Changing a nanobody against a bacterial PC4 domain protein

The target is a bacterial transcriptional coactivator p15 (PC4) C-terminal domain-containing protein.

Target sequence: MATENKKPNKPLHKIRLGAIQADIWEQVPEKGQPFLTVSFTRSYKNNSDEWKNGHSFSQEHLDTLRDVTLEAKEWMRQHPLSKATAA

Starting nanobody, numbered sequentially along the chain: QVQLVESGGGLVQAGGSLRLSCAASGRTSDINEVGWFRQAPGKERESVAAIRISRGITHYADSVKGRFTISRDNSKNTVYLQMNSLKPEDTAVYYCAAGSSVLSTDPSDYDYWGQGTQVTVSS

This is the structural model for those sequences.
């Protein structure tokens, strides 16, 4: 039995600062209003020159992560989903 | 539309300094972020520094942190890139770019581009 909504195939929007990326997702529950969430990743190249994404951040990435978080918040402010019909 | 004009490029010896200017004209109220990009021969265009106009949030490429400073003159619609301790690997054409959303190091997120200014750092 399926027990949860699946994430969309791609994020609604992406914000990248260097190696740090925010993905902004529209979540559409079975009941209730759609809402936005954000996830953060760190890009790196492995020994085979392939790009990979991680979810852990070293000290050198934390200032950039802070800034990406602020830009994601601003993007979400600029693009609200909760414009449910006002009467 | 927005027009961007870079100035301040030139030839400088390693260890020297230059200050680039990016003057914006036209519909400048639509600008939310400004970035400096550079492109050396045979390389892809890369982000150098970027600034969020309303908040002053800045981002720098790792290769220029501590040496370059992006800043803004609110009264003149001008963004600056102060480049100190220049190295030969900083040699490139520097482009100013502007967008209408949020800060990004991805060139495809910028709608308006200047013509570029050459920076050459001799060893």
């Amino acid at each position: 039995m399926a027990t949860e909504n699946k994430k969309p195939n791609k994020p609604l929007h992406k914000i990248r600062l260097g190696a740090i990326q925010a993905d902004i997702w529209e979540q559409v529950p079975e009941k209730g209003q759609p809402f936005l969430t954000v996830s953060f990743t760190r890009s790196y190249k492995n020994n085979s020159d392939e790009w990979k994404n991680g979810h852990s951040f070293s000290q050198e990435h934390l200032d950039t992560l802070r800034d990406v978080t602020l830009e994601a918040k601003e993007w979400m402010r600029q693009h609200p989903l909760s414009k449910a019909t006002a009467a | 539309q927005v027009q961007l004009v870079e100035s301040g490029g030139g030839l400088v010896q390693a260890g020297g300094s230059l200050r680039l200017s990016c003057a914006a004209s036209g519909r400048t109220s639509d600008i939310n972020e400004v970035g400096w990009f550079r492109q050396a021969p045979g390389k892809e265009r890369e982000s150098v520094a970027a600034i969020r106009i309303s908040r002053g949030i800045t981002h720098y490429a790792d290769s220029v942190k501590g040496r370059f400073t992006i800043s803004r003159d609110n009264s003149k619609n001008t963004v600056y890139l102060q480049m100190n301790s220049l190295k030969p690997e900083d040699t490139a054409v520097y482009y100013c770019a502007a967008g209408s959303s949020v800060l990004s190091t991805d060139p495809s997120d910028y709608d308006y581009w200047g013509q570029g200014t050459q920076v050459t750092v001799s060893s």

All structures and outcomes here are predictions from computer models, and none has been checked by experiment.

The first trial makes two changes in the nanobody's CDR3 loop, D106Y and P107E. D106 only grazes the target's R16, and P107 has no lasting contact. The variant is predicted to bind worse, so the starting design remains the template for further changes. It has no reliable placement on the target, which leaves no new contacts to read and no way to say which change is responsible.

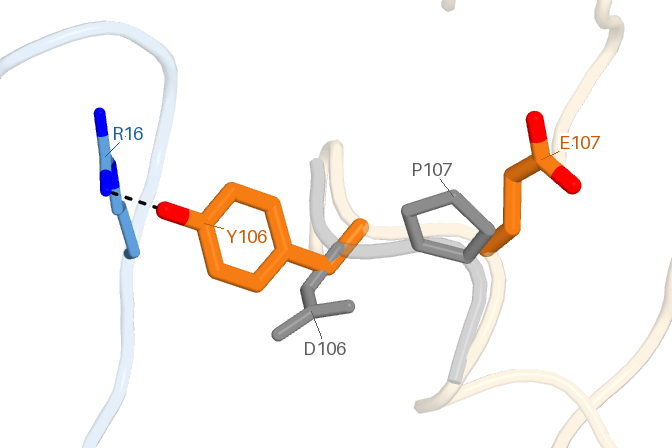
D106Y and P107E beside the target's R16, with old side chains in gray, new ones in orange and target residues in blue. Dashes in these pictures mark polar contacts in a single prediction; some don't hold up in repeat predictions, and the text doesn't count them.

The second trial pairs D106Y with S108E, replacing a CDR3 serine that makes no consistent contact. This combination is predicted to bind better and becomes the template. Y106 lies against the target's R16 and hydrogen bonds to the backbone of G18, while E108 forms a salt bridge with R16. Arginine suits both partners, offering a flat surface to an aromatic ring and a positive charge to a carboxylate. That probably explains the gain, though neither change is tested alone.

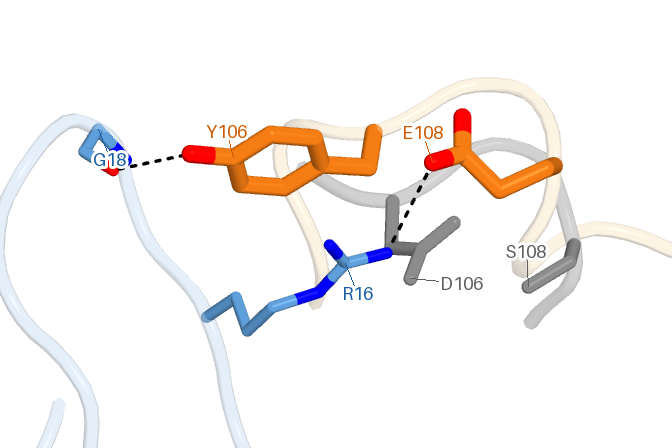
D106Y and S108E with the target's R16 and G18.

Trial 3 tries S101N and L103I, also in CDR3. S101 hydrogen bonds to the target's H13, and L103 rests against E71 in the target's helix, hydrogen bonding to it through its own backbone. Predicted binding is far worse, and the variant finds no dependable position. Asparagine is larger than serine, and isoleucine branches closer to the backbone than leucine, so either could distort the loop.

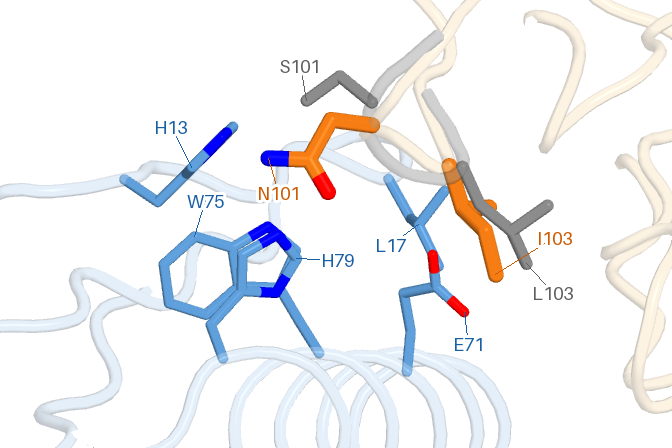
S101N and L103I, overlaid on the template's pose, near the target's H13, L17, E71 and W75.

Trial 4 moves to the neighboring positions with V102I and S104N. V102 nestles against the target's I15, E71 and W75, while S104 just brushes R16 and L17. The pair is predicted to bind much worse, and how it would sit is uncertain. Both changes add bulk, which may be more than this stretch of CDR3 can accommodate.

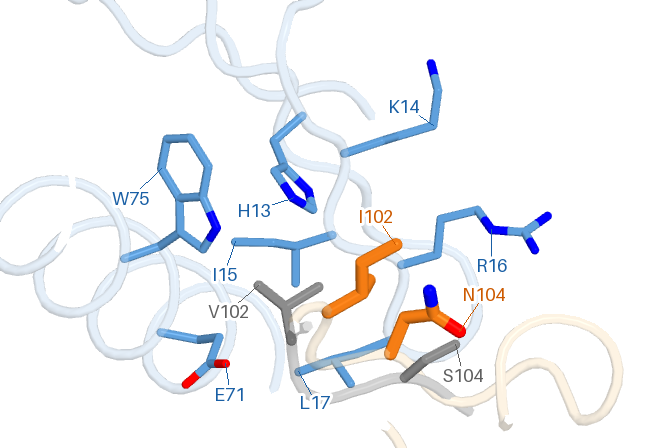
V102I and S104N on the template's pose, with target residues including I15, R16, E71 and W75.

In trial 5, L103F alone replaces the leucine that lies against the target's E71. The model predicts far worse binding and offers no trustworthy arrangement of the complex. Phenylalanine keeps the position hydrophobic, so that property is evidently not enough. Its broad, rigid ring may not fit where leucine does.

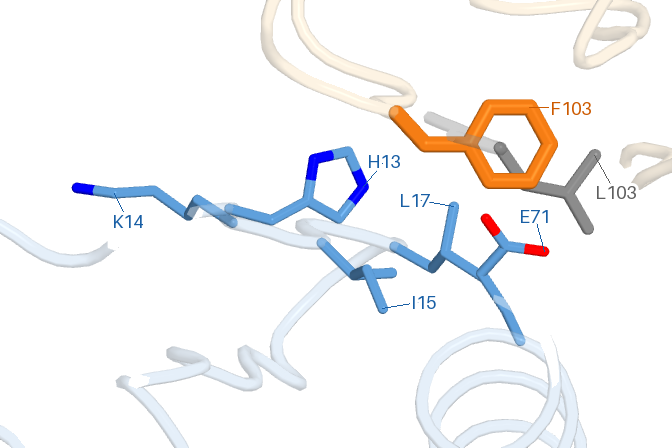
L103F among the target's H13, K14, I15, L17 and E71.

Trial 6 puts aspartate in place of the same leucine, L103D. This too is predicted to bind far worse, with no clear docking position. A negative charge next to the target's E71 is likely to be unfavorable. Taken with the phenylalanine and isoleucine variants, the result suggests that the site needs both leucine's nonpolar character and its particular shape.

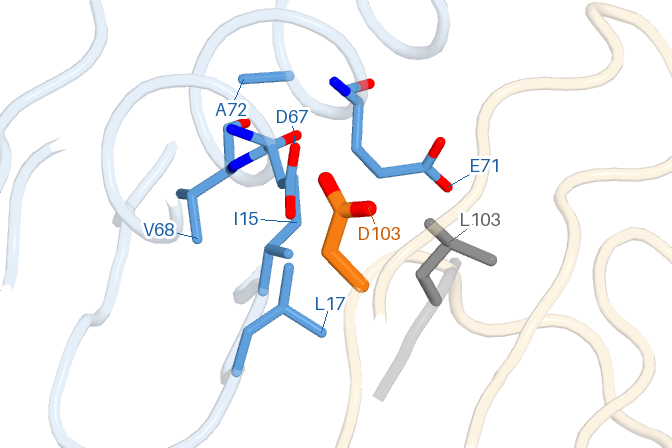
L103D, placed on the template's pose, near the target's I15, L17, D67 and E71.

Trial 7 turns to CDR2 with T58G, removing a side chain at a position that only skims the target's D67. The variant is predicted to bind better, and the template takes on T58G. G58 has no regular contact of its own, but its neighbors rearrange. The nanobody's R52 trades packing on the target's E74 for W75, and R55 settles against L70 and E71, losing both its salt bridge with E74 and its closeness to the positively charged R77. Glycine's flexibility may help the loop seat itself, although these mixed contact changes give no clear explanation.

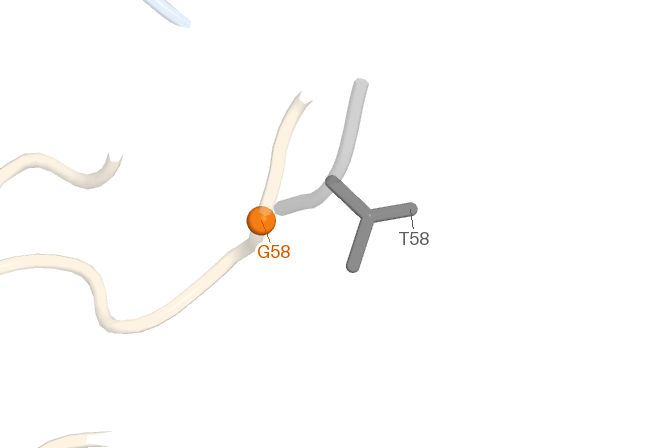
T58G, with no target residue close enough to be drawn.

Trial 8 combines E33A in CDR1 with V102S in CDR3. E33 makes only glancing contact with the target's H13, and V102, in the current template, lies against K14 and R16. Predicted binding is better, and both changes join the template. A33 makes no lasting contact, whereas S102 hydrogen bonds to H13 and E71 and packs against I15 and E71. In CDR2, S54 gains a hydrogen bond to the target's E74, and R55 recovers its salt bridge there. A small hydroxyl side chain seems well suited to linking the target's strand and helix. Removing the charge of E33 near an acidic surface could also help, so the credit stays with the pair.

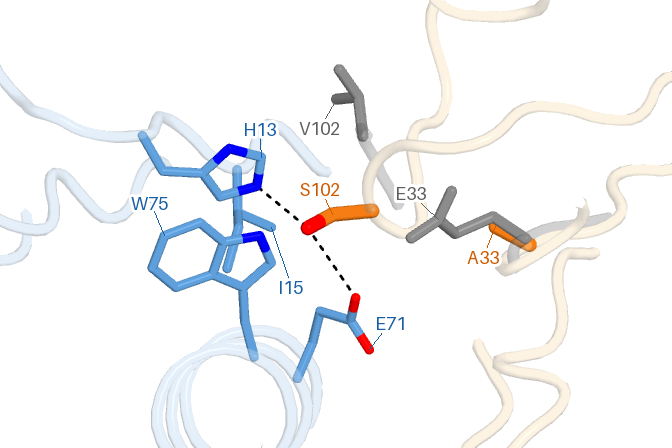
E33A and V102S, with the old nanobody laid onto the new pose, near the target's H13, I15, E71 and W75.

Trial 9 makes the single change S104E, at the CDR3 serine that lightly touches the target's R16 and L17. It is predicted to bind far worse, and no convincing complex emerges. Glutamate might look like a natural partner for R16, but a nearby opposite charge does not guarantee a salt bridge. Serine may matter here for the loop's shape or its close fit, which its sparse contacts would not reveal.

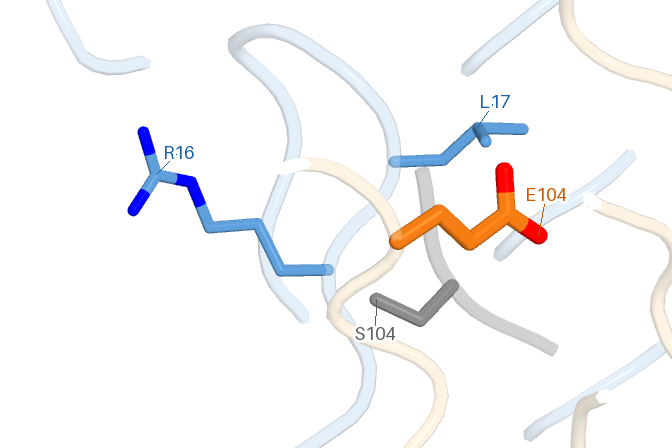
S104E next to the target's R16 and L17.

Trial 10 introduces I53W in CDR2 and P107E in CDR3, at positions with no persistent target contact. Predicted binding is about the same, and the template is unchanged. Neither new side chain engages the target, which probably explains the tolerance, and small gains and losses elsewhere seem to cancel. P107E is therefore acceptable in this setting, a reason not to blame it outright for the first trial.

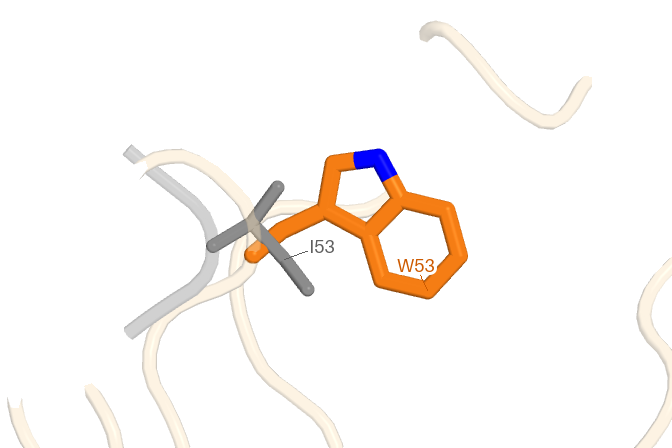
I53W, with no target residue within drawing range.

Trial 11 tests N32D in CDR1 with S101T in CDR3. N32 sits at the edge of contact with the target's Q78, and S101 now only brushes H13. The variant is predicted to bind worse. D32 does hydrogen bond to Q78, while T101 merely grazes H13 and W75. Meanwhile the nanobody's R52 stops packing on E71, S54 loses its bond to E74, and R55 no longer lies against R77. The new hydrogen bond apparently cannot make up for a looser CDR2.

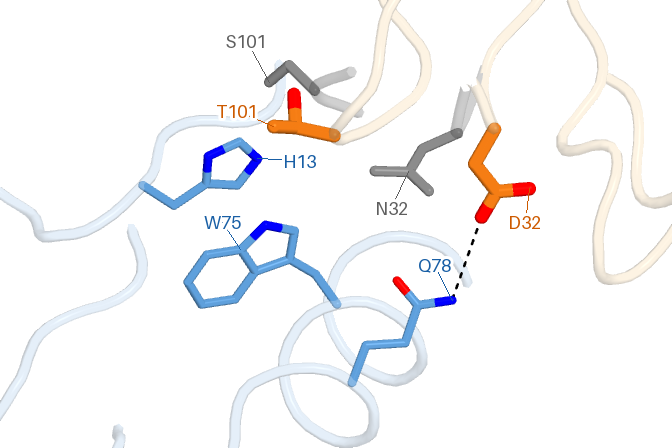
N32D and S101T with the target's H13, W75 and Q78.

Trial 12 replaces two CDR2 arginines, with R52M and R55G. R52 packs against the target's E71 and E74, forms a salt bridge with E71 and hydrogen bonds to Q78. R55 forms a salt bridge with E74 and lies against it and the like-charged R77. Without them, the nanobody is predicted to bind far worse. M52 rests on E74 and W75, and G55 hardly reaches E74 and Q78. Some backbone hydrogen bonds appear elsewhere, but both salt bridges are gone, and positive charge is probably what this acidic helix needs.

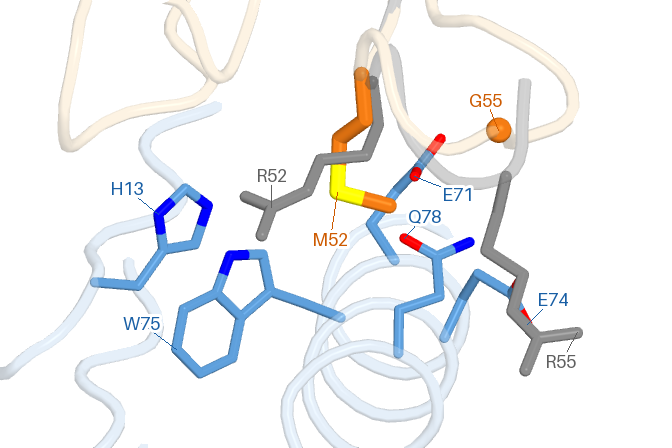
R52M and R55G, with the old nanobody laid onto the new pose, beside the target's E71, E74, W75 and Q78.

Trial 13 changes only the arginine that pairs with the target's E71, using R52S. The prediction is for worse binding, though the drop is smaller than in trial 12. S52 scarcely reaches E71, and the nanobody's R55 takes over that salt bridge while giving up its own with E74. This isolates the value of R52 and suggests that one arginine can only partly cover for the other.

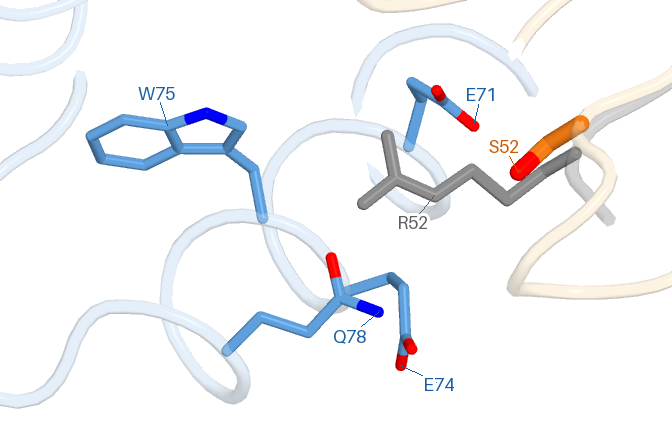
R52S facing the target's E71, E74, W75 and Q78.

Trial 14 returns to CDR3 with S104A and T105V. S104 has only faint contact with the target's R16 and L17. T105 makes a backbone-to-backbone hydrogen bond with R16, packs against L17 and hydrogen bonds to the backbone of G18. The variant is predicted to bind far worse and cannot be placed with confidence. Both changes remove a hydroxyl without adding bulk. Valine nearly matches threonine in shape but has no side-chain hydrogen bond to offer G18, a plausible cause, though S104A may contribute.

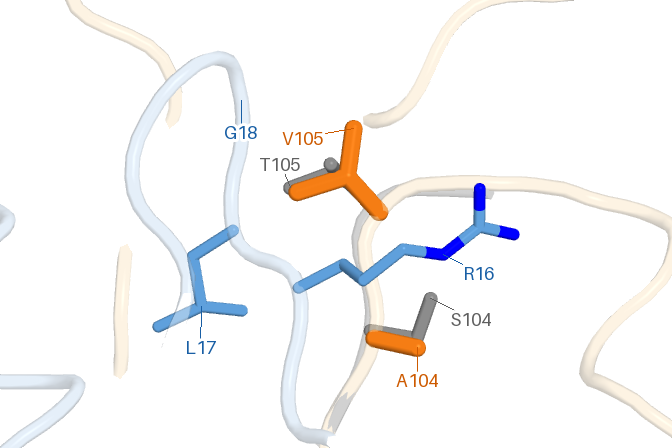
S104A and T105V, superimposed on the template's pose, along the target's R16, L17 and G18.

Trial 15 brings aromatic rings into CDR2 with R52W and I57F. R52 holds the target's E71, E74 and Q78, and I57 leans on L70 and E74. Far worse binding is predicted, with no well-defined position on the target. Tryptophan cannot replace the salt bridge, and the two rings may also crowd the helix.

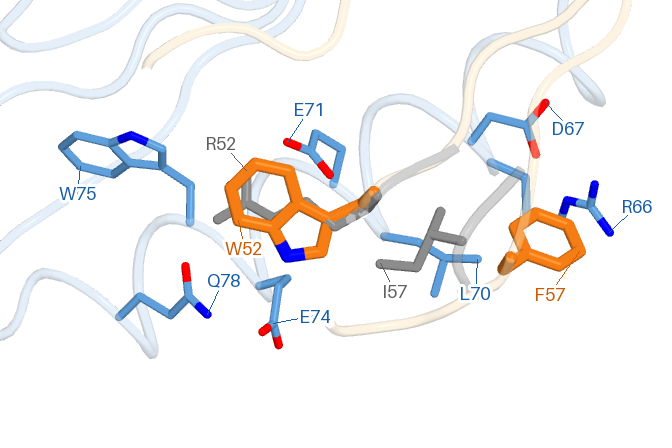
R52W and I57F on the template's pose, with target residues including L70, E71, E74 and Q78.

Trial 16 makes S54W and I57V in the same loop. S54 hydrogen bonds to the target's E74 and Q78, and I57 covers L70 and E74. This pair is predicted to bind much worse. Neither new residue keeps hold of the target, and the nanobody's R52 and H59 lose contacts with Q78 and D67, respectively. Tryptophan may be too large for serine's place, or valine too short to reach L70.

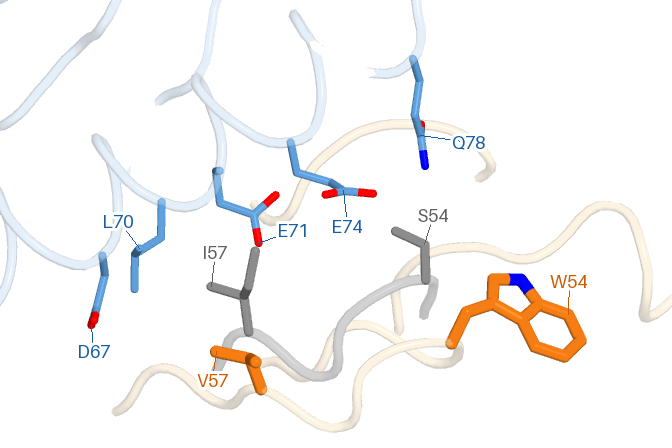
I57V and S54W near the target's D67, L70, E71, E74 and Q78.

Trial 17 combines R52Y and L103V, altering residues that meet the target's E71 from CDR2 and CDR3. Predicted binding is far worse, and the docking is too uncertain to interpret. Tyrosine lacks arginine's charge, and valine is shorter and differently branched than leucine. Since single changes at both positions have already hurt, either could be responsible.

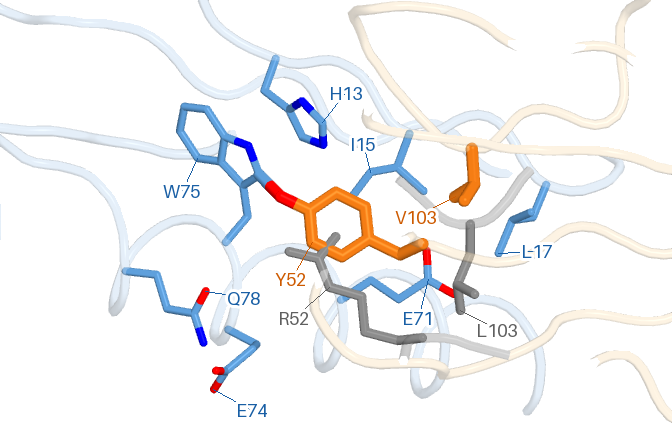
R52Y and L103V with target residues including I15, L17, E71, E74 and W75.

Trial 18 tries I57T and G58D in CDR2. I57 lies against the target's L70 and E74, while G58 in this template just skims D67. The model predicts essentially unchanged binding, so the template stays. T57 keeps contact with L70 and adds a hydrogen bond to E71, which may offset its lost packing on E74. D58 barely meets D67. Threonine's hydroxyl could explain why it is tolerated when the similarly sized valine was part of a poor variant, but the accompanying changes differ.

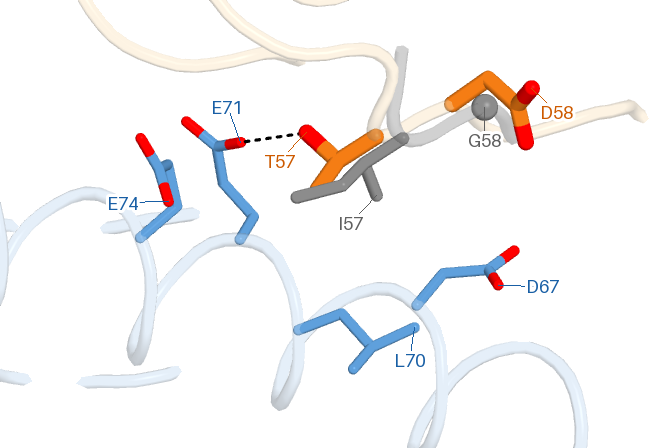
I57T and G58D beside the target's D67, L70, E71 and E74.

Trial 19 makes S102T and Y106H in CDR3. S102 hydrogen bonds to the target's H13 and E71 and packs against I15 and E71, while Y106 lies on R16 and bonds to the backbone of G18. The variant is predicted to bind worse. T102 still touches H13, I15 and E71, and H106 still rests on R16, but both positions lose their hydrogen bonds. Threonine's extra methyl may turn its hydroxyl away, and histidine is probably too short to reach G18.

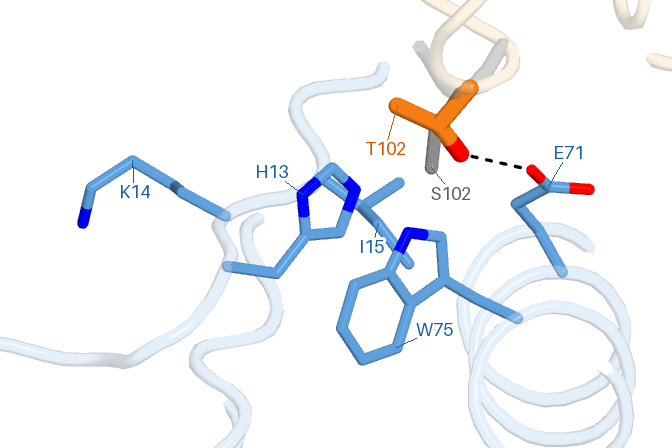
S102T among the target's H13, K14, I15, E71 and W75.

The best design overall is the template from trial 8, carrying E33A, T58G, V102S, D106Y and S108E. It is predicted to bind far better than the starting nanobody, with moderate confidence in the modelled interface.

Final sequence: QVQLVESGGGLVQAGGSLRLSCAASGRTSDINAVGWFRQAPGKERESVAAIRISRGIGHYADSVKGRFTISRDNSKNTVYLQMNSLKPEDTAVYYCAAGSSSLSTYPEDYDYWGQGTQVTVSS

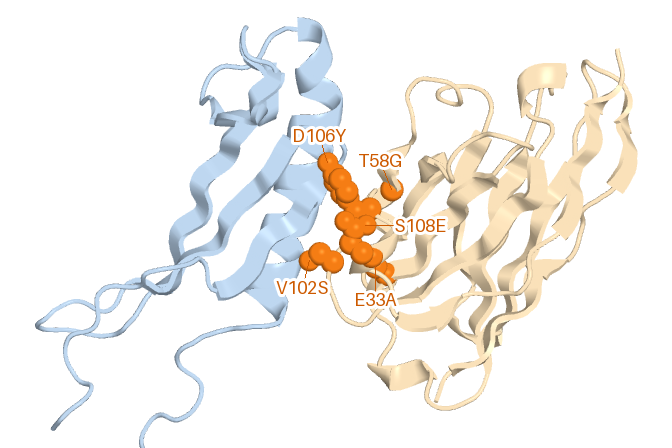
The whole final complex, with the target in pale blue, the nanobody in pale orange and side chains that differ from the start as orange spheres.

Against the target's acidic helix, the predictions favor long, positive side chains, with the nanobody's R52 pairing with E71 and R55 with E74. A small hydroxyl at S54 reaches the target's E74 and Q78, and isoleucine or threonine at binder position 57 covers L70, with glycine a useful but not obligatory neighbor at 58. The nanobody's H59 meets L17, T64 and D67, and its framework residue K65 pairs with D63, though neither was varied.

Along the target's strand from H13 to L17, and at G18 just beyond, the predictions favor a closely fitted CDR3 rich in hydroxyls. That means serine at 102 to link H13 and E71, leucine at 103, serine at 104, and threonine at 105 and tyrosine at 106 to bond with G18. The acidic E108 and D109 complete the hold on the target's R16.

The changes the models disfavor are removing the CDR2 arginines, replacing L103 and putting glutamate at 104. Paired changes also caution against bulky rings where CDR2 meets the helix, larger side chains at 101 and 102, and removing the hydroxyls at 104 to 106. Binder positions 53 and 107, which stay clear of the target, appear to leave more freedom.